# Refining a helical minibinder against a halobacterial cupin

The site on this cupin from Halobacteria poses a mixed chemical problem. Prolines, methionines, valines and a tryptophan offer nonpolar surface, but they lie among acidic side chains and several arginines, and much of the site is made of loops. A binder has to cover the greasy patches while placing its own charges where the neighboring ones will tolerate them.

Target sequence: MEHTDIDDVRQDPHPMGVNRDRRPVTDALGAEDVTVVRYELAPGEQFSGGLHTHHDQEEVFYVLAGTATFDIGPEPEPDHAEGHADGRPETETVAVGAGEAVRFPPGQFQCGRNESDGPVVGLAIAAPGSRHDWAALESFAPCGECDELTSHGVQEPDDGMTVYCNECGTELDVA

The starting design, a helical minibinder of 71 residues: MTFEEEIEELKRELREFLEEDRPSSDDIDALFEKARQQYRRMRDNGASDDAIDQIKELLLFLLSMRDRYNR

Modelled complex:
């Protein structure tokens, strides 16, 4: 058995600074089958850099303090995806307060944020596995060929890494 | 220096860069290439899965910045 004070777990800030107090509890405990990350979000911060999903994991957010707002979607709609005039996907919102939890099944896009004027503290819990498979990640990002926000996937051929646009198929070599 | 410390140095360099009013596309390209070389070195030298995930996250962000500034 392993035990830690989460306040002693090293912070791993998001590279964009969308959050700063992000603590990978999984790594501190050596967990192998579950991912646990504690976040403390200052006003205006986000759990993630944008709308994304993990096709290999479900995610649960348990809010310990404050109220988080989650953008949810787009839901899979057969062949009738109309973009907004600015190319952004349609989303719904849900507020999740202290003592509440929300679950995102694999394939559901989401992005959680702190729209309040106080801190939000929460646990992100994902399973199965202690790490997501990067090939199962899909996220919305600008596509230079489409000139709009589109969903992108990741491929890891031959120890390399490629990002591809799901709308036009353009591939970008990362490594 | 550990791989984790090297990644933190790259992240610090990025933060200083973003504090400038107008980062150049050449500076973004240089940081992206530096991060790619770091990733390959870490893979070739058995870096932890956590360190590999951190550098991959950084690379994906830098790729999105490159596209914006190389137009």
């Amino acid at each position: 058995m392993e035990h830690t004070d989460i306040d002693d777990v090293r912070q791993d800030p998001h590279p964009m600074g969308v959050n700063r107090d992000r603590r990978p509890v999984t790594d501190a405990l050596g967990a192998e089958d579950v991912t646990v990350v504690r976040y403390e979000l200052a006003p205006g911060e986000q759990f993630s850099g944008g709308l994304h999903t993990h096709h290999d994991q479900e995610e649960v957010f348990y809010v310990l303090a404050g109220t988080a707002t989650f953008d949810i979607g787009p839901e899979p709609e057969p062949d009738h995806a109309e973009g907004h005039a600015d190319g952004r996907p349609e989303t719904e919102t849900v507020a999740v307060g202290a003592g509440e939890a929300v679950r995102f099944p694999p394939g559901q896009f989401q992005c959680g944020r702190n729209e309040s004027d106080g801190p939000v503290v929460g646990l992100a819990i994902a399973a199965p596995g202690s790490r997501h498979d990067w090939a199962a990640l899909e996220s919305f990002a600008p596509c230079g060929e489409c000139d709009e926000l589109t969903s992108h996937g990741v491929q890891e051929p031959d120890d390399g890494m490629t990002v591809y646009c799901n709308e036009c198929g353009t591939e970008l070599d990362v490594a | 220096m550990t791989f984790e410390e090297e990644i933190e140095e790259l992240k610090r360099e990025l933060r200083e860069f973003l504090e400038e009013d107008r980062p150049s596309s050449d500076d973004i390209d240089a940081l992206f290439e530096k991060a790619r070389q770091q990733y390959r070195r870490m893979r070739d030298n058995g870096a932890s899965d956590d360190a590999i995930d951190q550098i991959k996250e950084l690379l994906l962000f830098l790729l999105s910045m490159r596209d914006r500034y190389n137009r």

Every structure and every effect on binding described here is a computer prediction, and none has been measured. Each step edits the binder and compares the variant with the reference, meaning the best design up to that point.

## 1. Leu59→Phe and Arg71→Tyr

For Leu59→Phe with Arg71→Tyr, the predicted effect on binding is unfavorable. In the reference, Leu59 on helix 3 rests against the target's Val174, and the terminal Arg71 forms a salt bridge with the target's Asp147.

The variant cannot be placed on the target with confidence, so its contacts are unknown. Phenylalanine may be too bulky for the space, and tyrosine cannot supply the positive charge, but either edit could be responsible. Neither is kept.

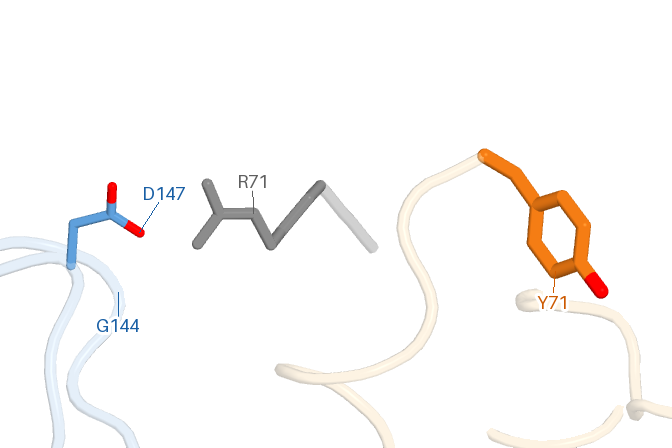
Arg71→Tyr near the target's Gly144 and Asp147, with the variant laid onto the earlier design's pose and, as in all close-ups, the old side chain gray, the new one orange and target residues blue. Here and below, any dashes link polar atoms that lie close in one sampled model; the text goes by what most predictions agree on, which may be fewer bonds.

## 2. Leu63→Asn

Against the reference, the Leu63→Asn variant wins on predicted affinity. The leucine, on helix 3, lies against the target's Val163 and Leu172, whereas the asparagine touches Val174. Elsewhere, the binder's Arg36 gains a hydrogen bond to the backbone of the target's Asp173, and Arg71 loses its salt bridge.

Giving up hydrophobic packing would normally be costly, so the local contacts do not readily explain the gain. The binder may settle a little differently against this strand. Asn63 is carried forward.

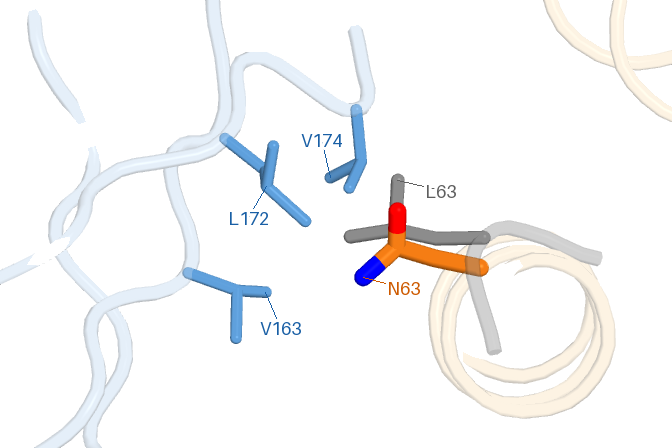
Leu63→Asn with the target's Val163, Leu172 and Val174.

## 3. Asp49→Glu and Asp53→Asn

Here is the call for Asp49→Glu with Asp53→Asn: predicted binding is down. Both positions lie on helix 3 near the target's Arg131. Asp49 merely touches that arginine, and the longer glutamate adds a salt bridge. Asn53 retains the aspartate's hydrogen bond and packing with the target's Trp134 but loses its salt bridge to Arg131.

Farther away, the binder's Lys11 lets go of the target's Pro13 and Pro15. A charge at position 49 may be a poor substitute for one at 53, although the paired edits leave that uncertain. The reference stands.

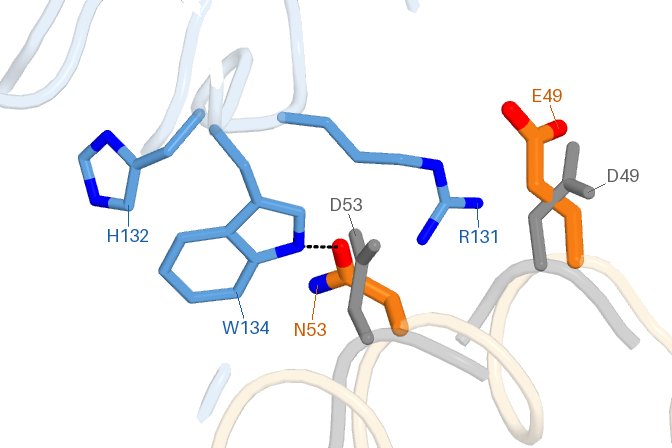
Asp53→Asn and Asp49→Glu beside the target's Arg131, His132 and Trp134.

## 4. Lys11→Arg and Phe32→Tyr

The variant carrying Lys11→Arg and Phe32→Tyr is predicted to engage the target less strongly than the reference does. Lys11, on helix 1, pairs with the target's Asp12, donates a hydrogen bond to the Pro13 backbone and touches Pro15, while sitting near the like charge of Arg22. Phe32, on helix 2, covers the target's Val174.

No reliable pose emerges for the variant. A larger cation could crowd the loop, or a hydroxyl could be unwelcome beside the valine, but both ideas are conjecture. The edits are dropped.

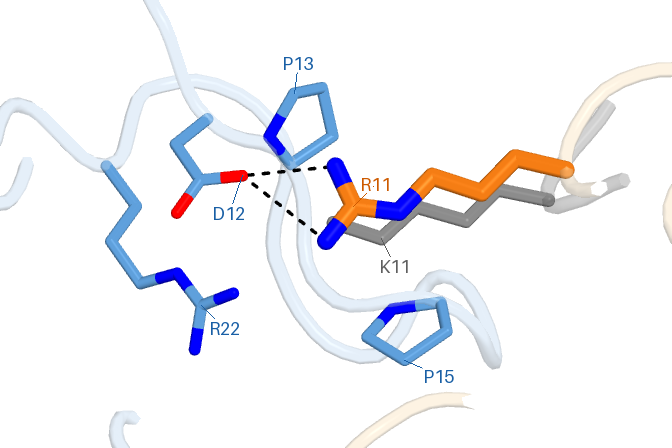
Lys11→Arg with the target's Asp12, Pro13, Pro15 and Arg22.

## 5. Arg36→Gln and Asp53→Leu

With Arg36→Gln and Asp53→Leu, the modelled interaction loses a great deal of strength against the reference. Arg36 reaches from helix 2 to the target's Asp173 backbone and lies along Val174. Asp53 ties the binder to the target's Arg131 and Trp134.

The variant's placement is too uncertain to read contacts from. Glutamine is shorter than arginine and uncharged, and leucine can form neither a salt bridge nor a side-chain hydrogen bond, so separate anchors may be weakened at once. Both original residues stay.

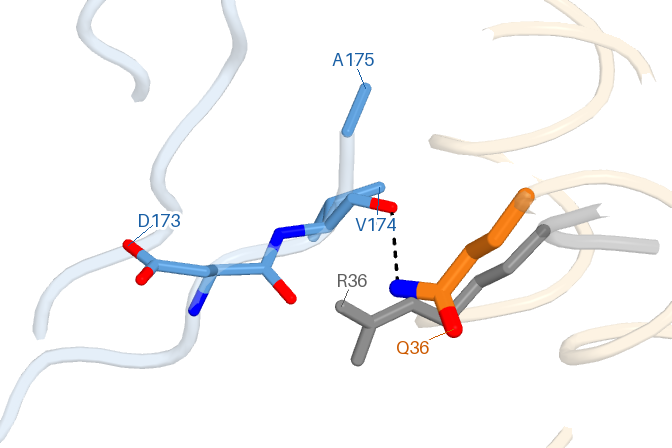
Arg36→Gln beside the target's Asp173, Val174 and Ala175.

## 6. Gln54→Lys and Phe61→Ser

On the matter of Gln54→Lys and Phe61→Ser, predicted binding improves greatly. Both sit on helix 3. Gln54 rests on the target's Asp12, which the lysine only grazes. Phe61 contacts the target's His14, Met16 and Gly49, and the serine keeps just Met16.

The gain therefore comes without added contact. Removing a large ring might let the target's loop sit more comfortably, and lysine brings a complementary charge near Asp12, but the credit cannot be divided. Both edits enter the reference.

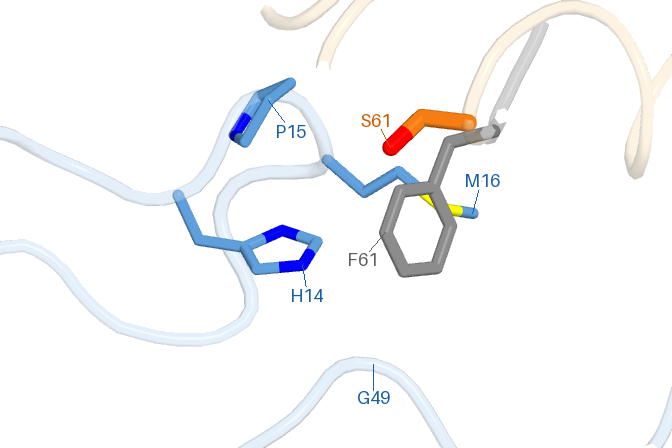
Phe61→Ser with the target's His14, Pro15, Met16 and Gly49.

## 7. Tyr39→Glu and Arg66→Tyr

For Tyr39→Glu with Arg66→Tyr, the computed effect is strongly unfavorable. Tyr39, on helix 2, touches the target's Ala175 and hydrogen-bonds to the Asp159 backbone, and glutamate retains only the alanine contact. On helix 3, Tyr66 settles onto the target's Leu172, which the arginine scarcely reached. The binder's Asp53 also shifts its packing from Trp134 to Arg131.

The pair removes a positive charge and adds a negative one against an acidic target, which plausibly outweighs the new packing. Neither edit is retained.

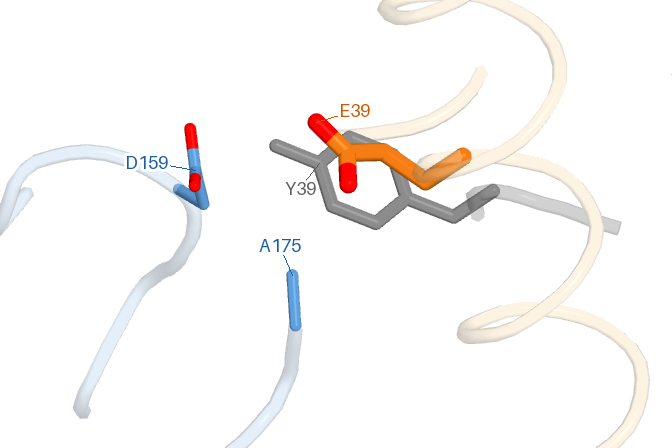
Tyr39→Glu near the target's Asp159 and Ala175.

## 8. Ser64→Leu

Against the reference, the Ser64→Leu variant roughly ties on predicted affinity. The serine, on helix 3, brushes the target's Ala141 and Pro142, and the leucine brushes only Ala141. Extra hydrophobic bulk helps when it has a surface to lie against, and this side chain apparently finds little. The reference keeps its serine.

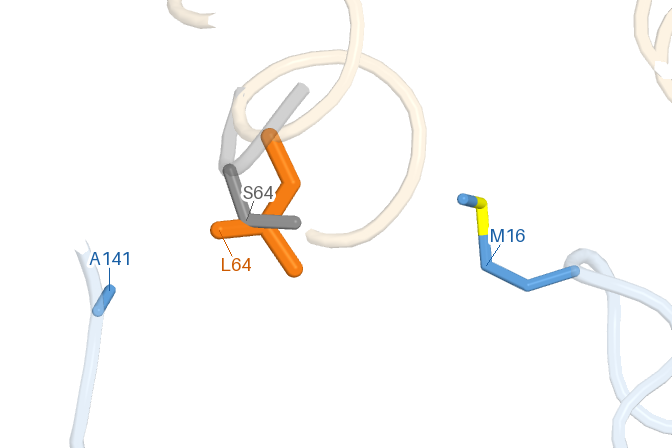
Ser64→Leu with the target's Met16 and Ala141.

## 9. Glu57→Lys

Here is the call for Glu57→Lys: predicted binding is sharply down. The glutamate, in the middle of helix 3, touches the target's Pro15 and Trp134 and forms a salt bridge with Arg22. Lysine preserves the packing but sets a positive charge beside the arginine, and the binder's Asp53 again slides from Trp134 toward Arg131.

Attraction turned into repulsion is the likely cause. Even on an acidic target, the nearest partner can decide which charge belongs at a position. Glu57 stays.

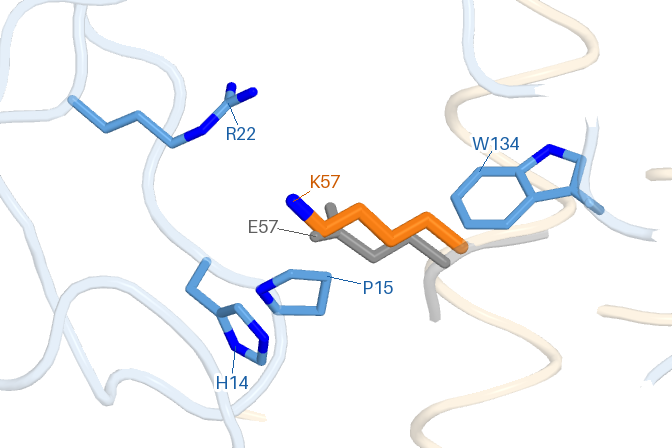
Glu57→Lys among the target's His14, Pro15, Arg22 and Trp134.

## 10. Leu58→Ile

The Leu58→Ile variant is expected to engage the target less strongly than the reference does. Either side chain reaches from helix 3 to the target's Pro15, but in the variant the binder's Lys11 loses touch with that proline.

Isoleucine branches closer to the backbone and suits a helix somewhat less well, so it may disturb the fit around the proline ring. Leucine is retained.

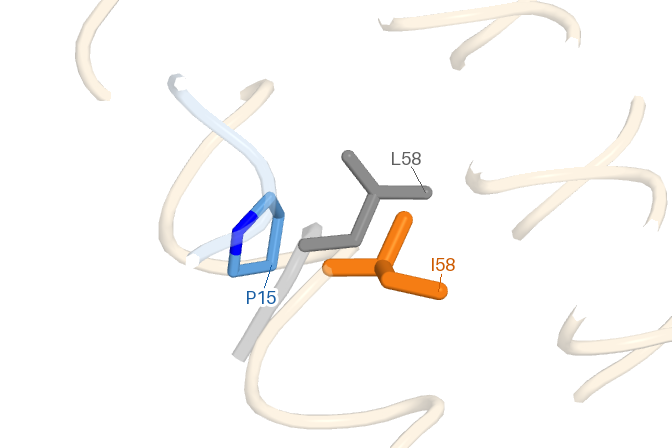
Leu58→Ile against the target's Pro15.

## 11. Leu18→Val and Lys56→Ile

With Leu18→Val and Lys56→Ile, the interaction loses predicted strength against the reference. On helix 1, valine still meets the target's Met16, as leucine does. On helix 3, isoleucine maintains the lysine's packing with the target's Trp134 and Met161 but forfeits the salt bridge to Glu156. The binder's Leu60 also parts from Met161, while its Asp67 picks up Pro142.

Lysine seems well suited here because its carbon chain packs while its tip pairs with an acid, though the shorter valine may share the blame. Both edits are set aside.

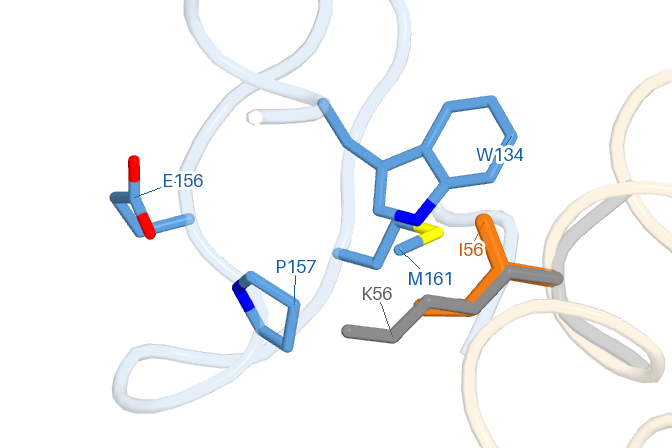
Lys56→Ile with the target's Trp134, Glu156, Pro157 and Met161.

## 12. Glu8→Asp and Asp67→Ile

On the matter of Glu8→Asp and Asp67→Ile, modelled binding improves. Glu8, on helix 1, sits near the like charge of the target's Asp12, whereas the shorter aspartate forms a salt bridge with the target's Arg10. Late in helix 3, Asp67 only skims the target's Pro142, Gly144 and Leu172, while isoleucine nestles against Pro142 and Leu172.

One edit finds an opposite charge and the other matches a nonpolar patch, so either or both could explain the gain. Both are carried forward.

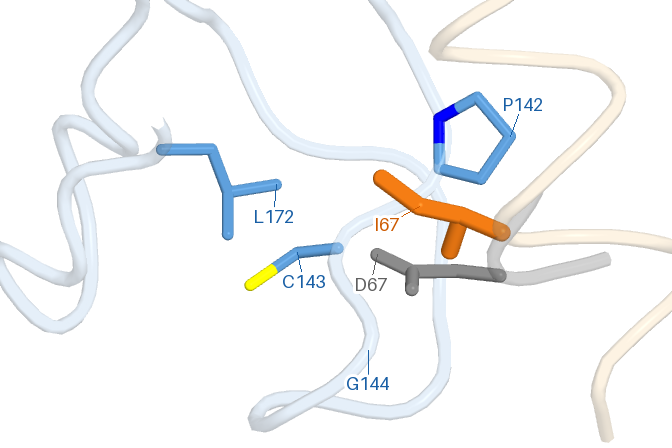
Asp67→Ile beside the target's Pro142, Cys143, Gly144 and Leu172.

## 13. Arg40→Lys

For Arg40→Lys, the prediction is essentially no effect. Neither side chain at this helix 2 position makes lasting contact with the target, and the charge is unchanged. The binder's Met65 loses contact with the target's Met16 at no evident cost. The reference remains as it is.

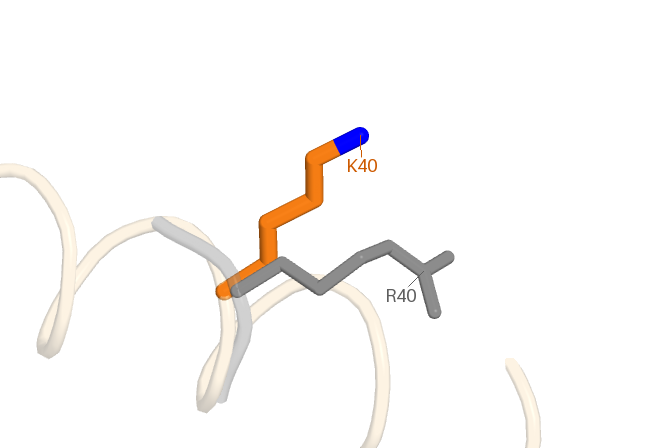
Arg40→Lys, with no target residue close enough to be drawn.

## 14. Glu9→Ala and Arg43→Lys

Against the reference, the variant with Glu9→Ala and Arg43→Lys about ties on computed affinity. Position 9, on helix 1, stays clear of the target in both forms. On helix 2, Arg43 touches the target's Asp159 and hydrogen-bonds to its backbone, while lysine touches the same residue and forms a salt bridge instead. One polar interaction appears to stand in for the other, and the edits are not adopted.

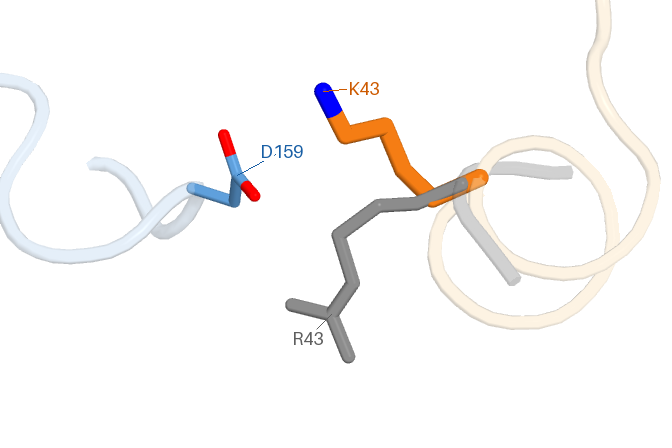
Arg43→Lys next to the target's Asp159.

## 15. Tyr39→His and Asp49→Glu

Here is the call for Tyr39→His with Asp49→Glu: predicted binding is about flat. Histidine keeps the contact with the target's Ala175 but loses the hydrogen bond to Asp159. Glu49 again adds a salt bridge to the target's Arg131, and the binder's Leu59 slips off Val174.

Gains and losses may cancel. The result suggests that the lost hydrogen bond alone does not account for step 7, and that Asn53 is the likelier culprit in step 3. The reference is unchanged.

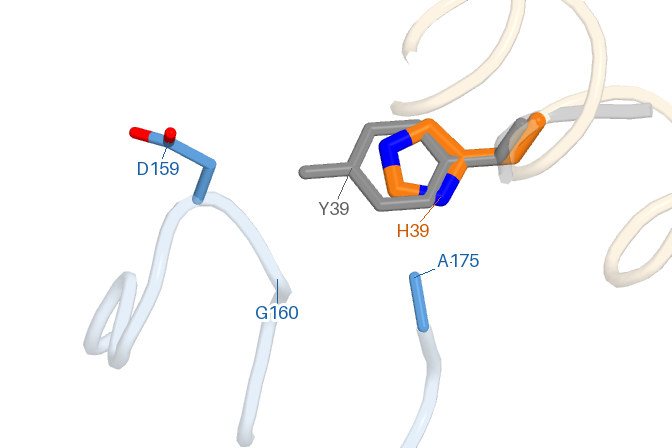
Tyr39→His with the target's Asp159, Gly160 and Ala175.

## 16. Lys11→Ala and Ser64→Thr

The variant with Lys11→Ala and Ser64→Thr is predicted to engage the target more strongly than the reference does. Alanine gives up the lysine's bonds to the target's Asp12 and Pro13, escapes the repulsion from Arg22 and still touches Pro15. Threonine packs against the target's Pro142, which serine only brushes.

The binder's Arg15 now hydrogen-bonds to the target's His14 backbone and lies along Pro15 and Met16, while Arg43 stops packing against Asp159. A small residue at position 11 may make room for Arg15, which would fit the result with arginine in step 4, but Thr64 could contribute too. Both edits are kept.

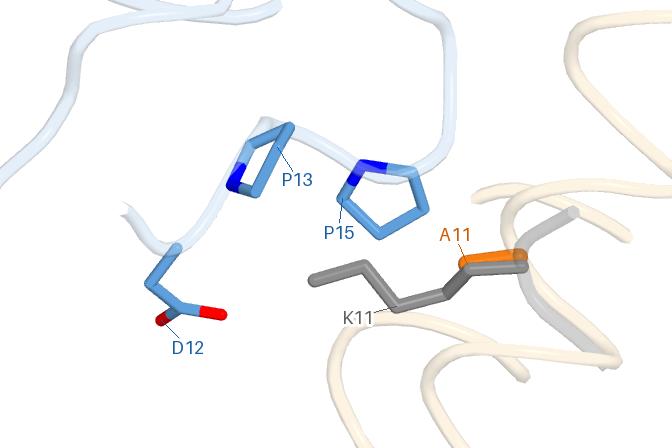
Lys11→Ala with the target's Asp12, Pro13 and Pro15.

## 17. Glu5→Gln and Glu33→Arg

With Glu5→Gln and Glu33→Arg, the interaction keeps about the predicted strength of the reference. These positions, on helices 1 and 2 respectively, have no persistent target contact before or after. Making the binder more positive away from the interface seems to achieve little, and neither edit is taken up.

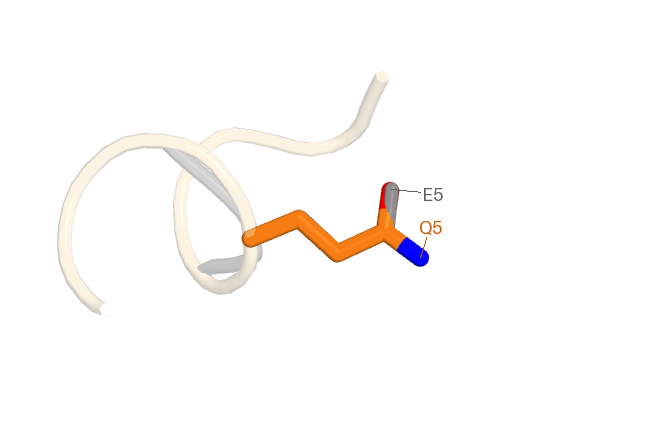
Glu5→Gln, with no target residue near enough to be shown.

## The resulting design

The best design overall is the one from step 16: MTFEEEIDELARELREFLEEDRPSSDDIDALFEKARQQYRRMRDNGASDDAIDKIKELLLSLNTMRIRYNR

It carries Glu8→Asp, Lys11→Ala, Gln54→Lys, Phe61→Ser, Leu63→Asn, Ser64→Thr and Asp67→Ile. Its interface is modelled with confidence, and its predicted binding is far better than that of the starting design.

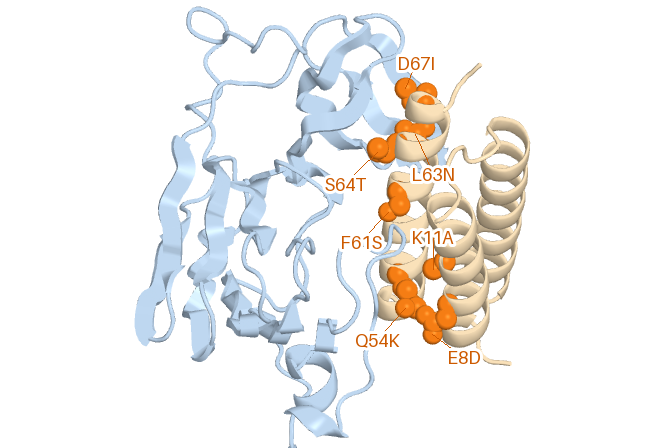
The whole final complex, with the target pale blue, the binder pale orange and the side chains that differ from the start as orange spheres.

## What this target wants from a binder

The predictions favor charges matched to their immediate neighbors. Helix 3 carries much of the interface, with Glu57 facing the target's Arg22, Asp53 meeting Arg131 and Trp134, Lys56 reaching Glu156, and Lys54 pairing with Asp12 in the final model. Leu60 covers the target's Trp134 and Met161, and Asp8 on helix 1 finds Arg10.

Around the target's Pro15 and Met16, the favored arrangement has small side chains at binder positions 11 and 61, leucines at 18 and 58, and Arg15 along the loop. The target's Val174 is met by Phe32, Arg36 and Asn63, with a ring at position 39 against Ala175. Thr64 and the hydrophobic Ile67 cover the target's Pro142. Many of these preferences come from paired edits and remain tentative.

The clearest things to avoid, according to the predictions, are a positive charge at binder position 57 and isoleucine at 58. Paired edits also caution against removing the charge at 36, 53 or 56, enlarging the side chain at 11 or 59, and combining an acid at 39 with the loss of Arg66. Edits that face away from the target are predicted to change little.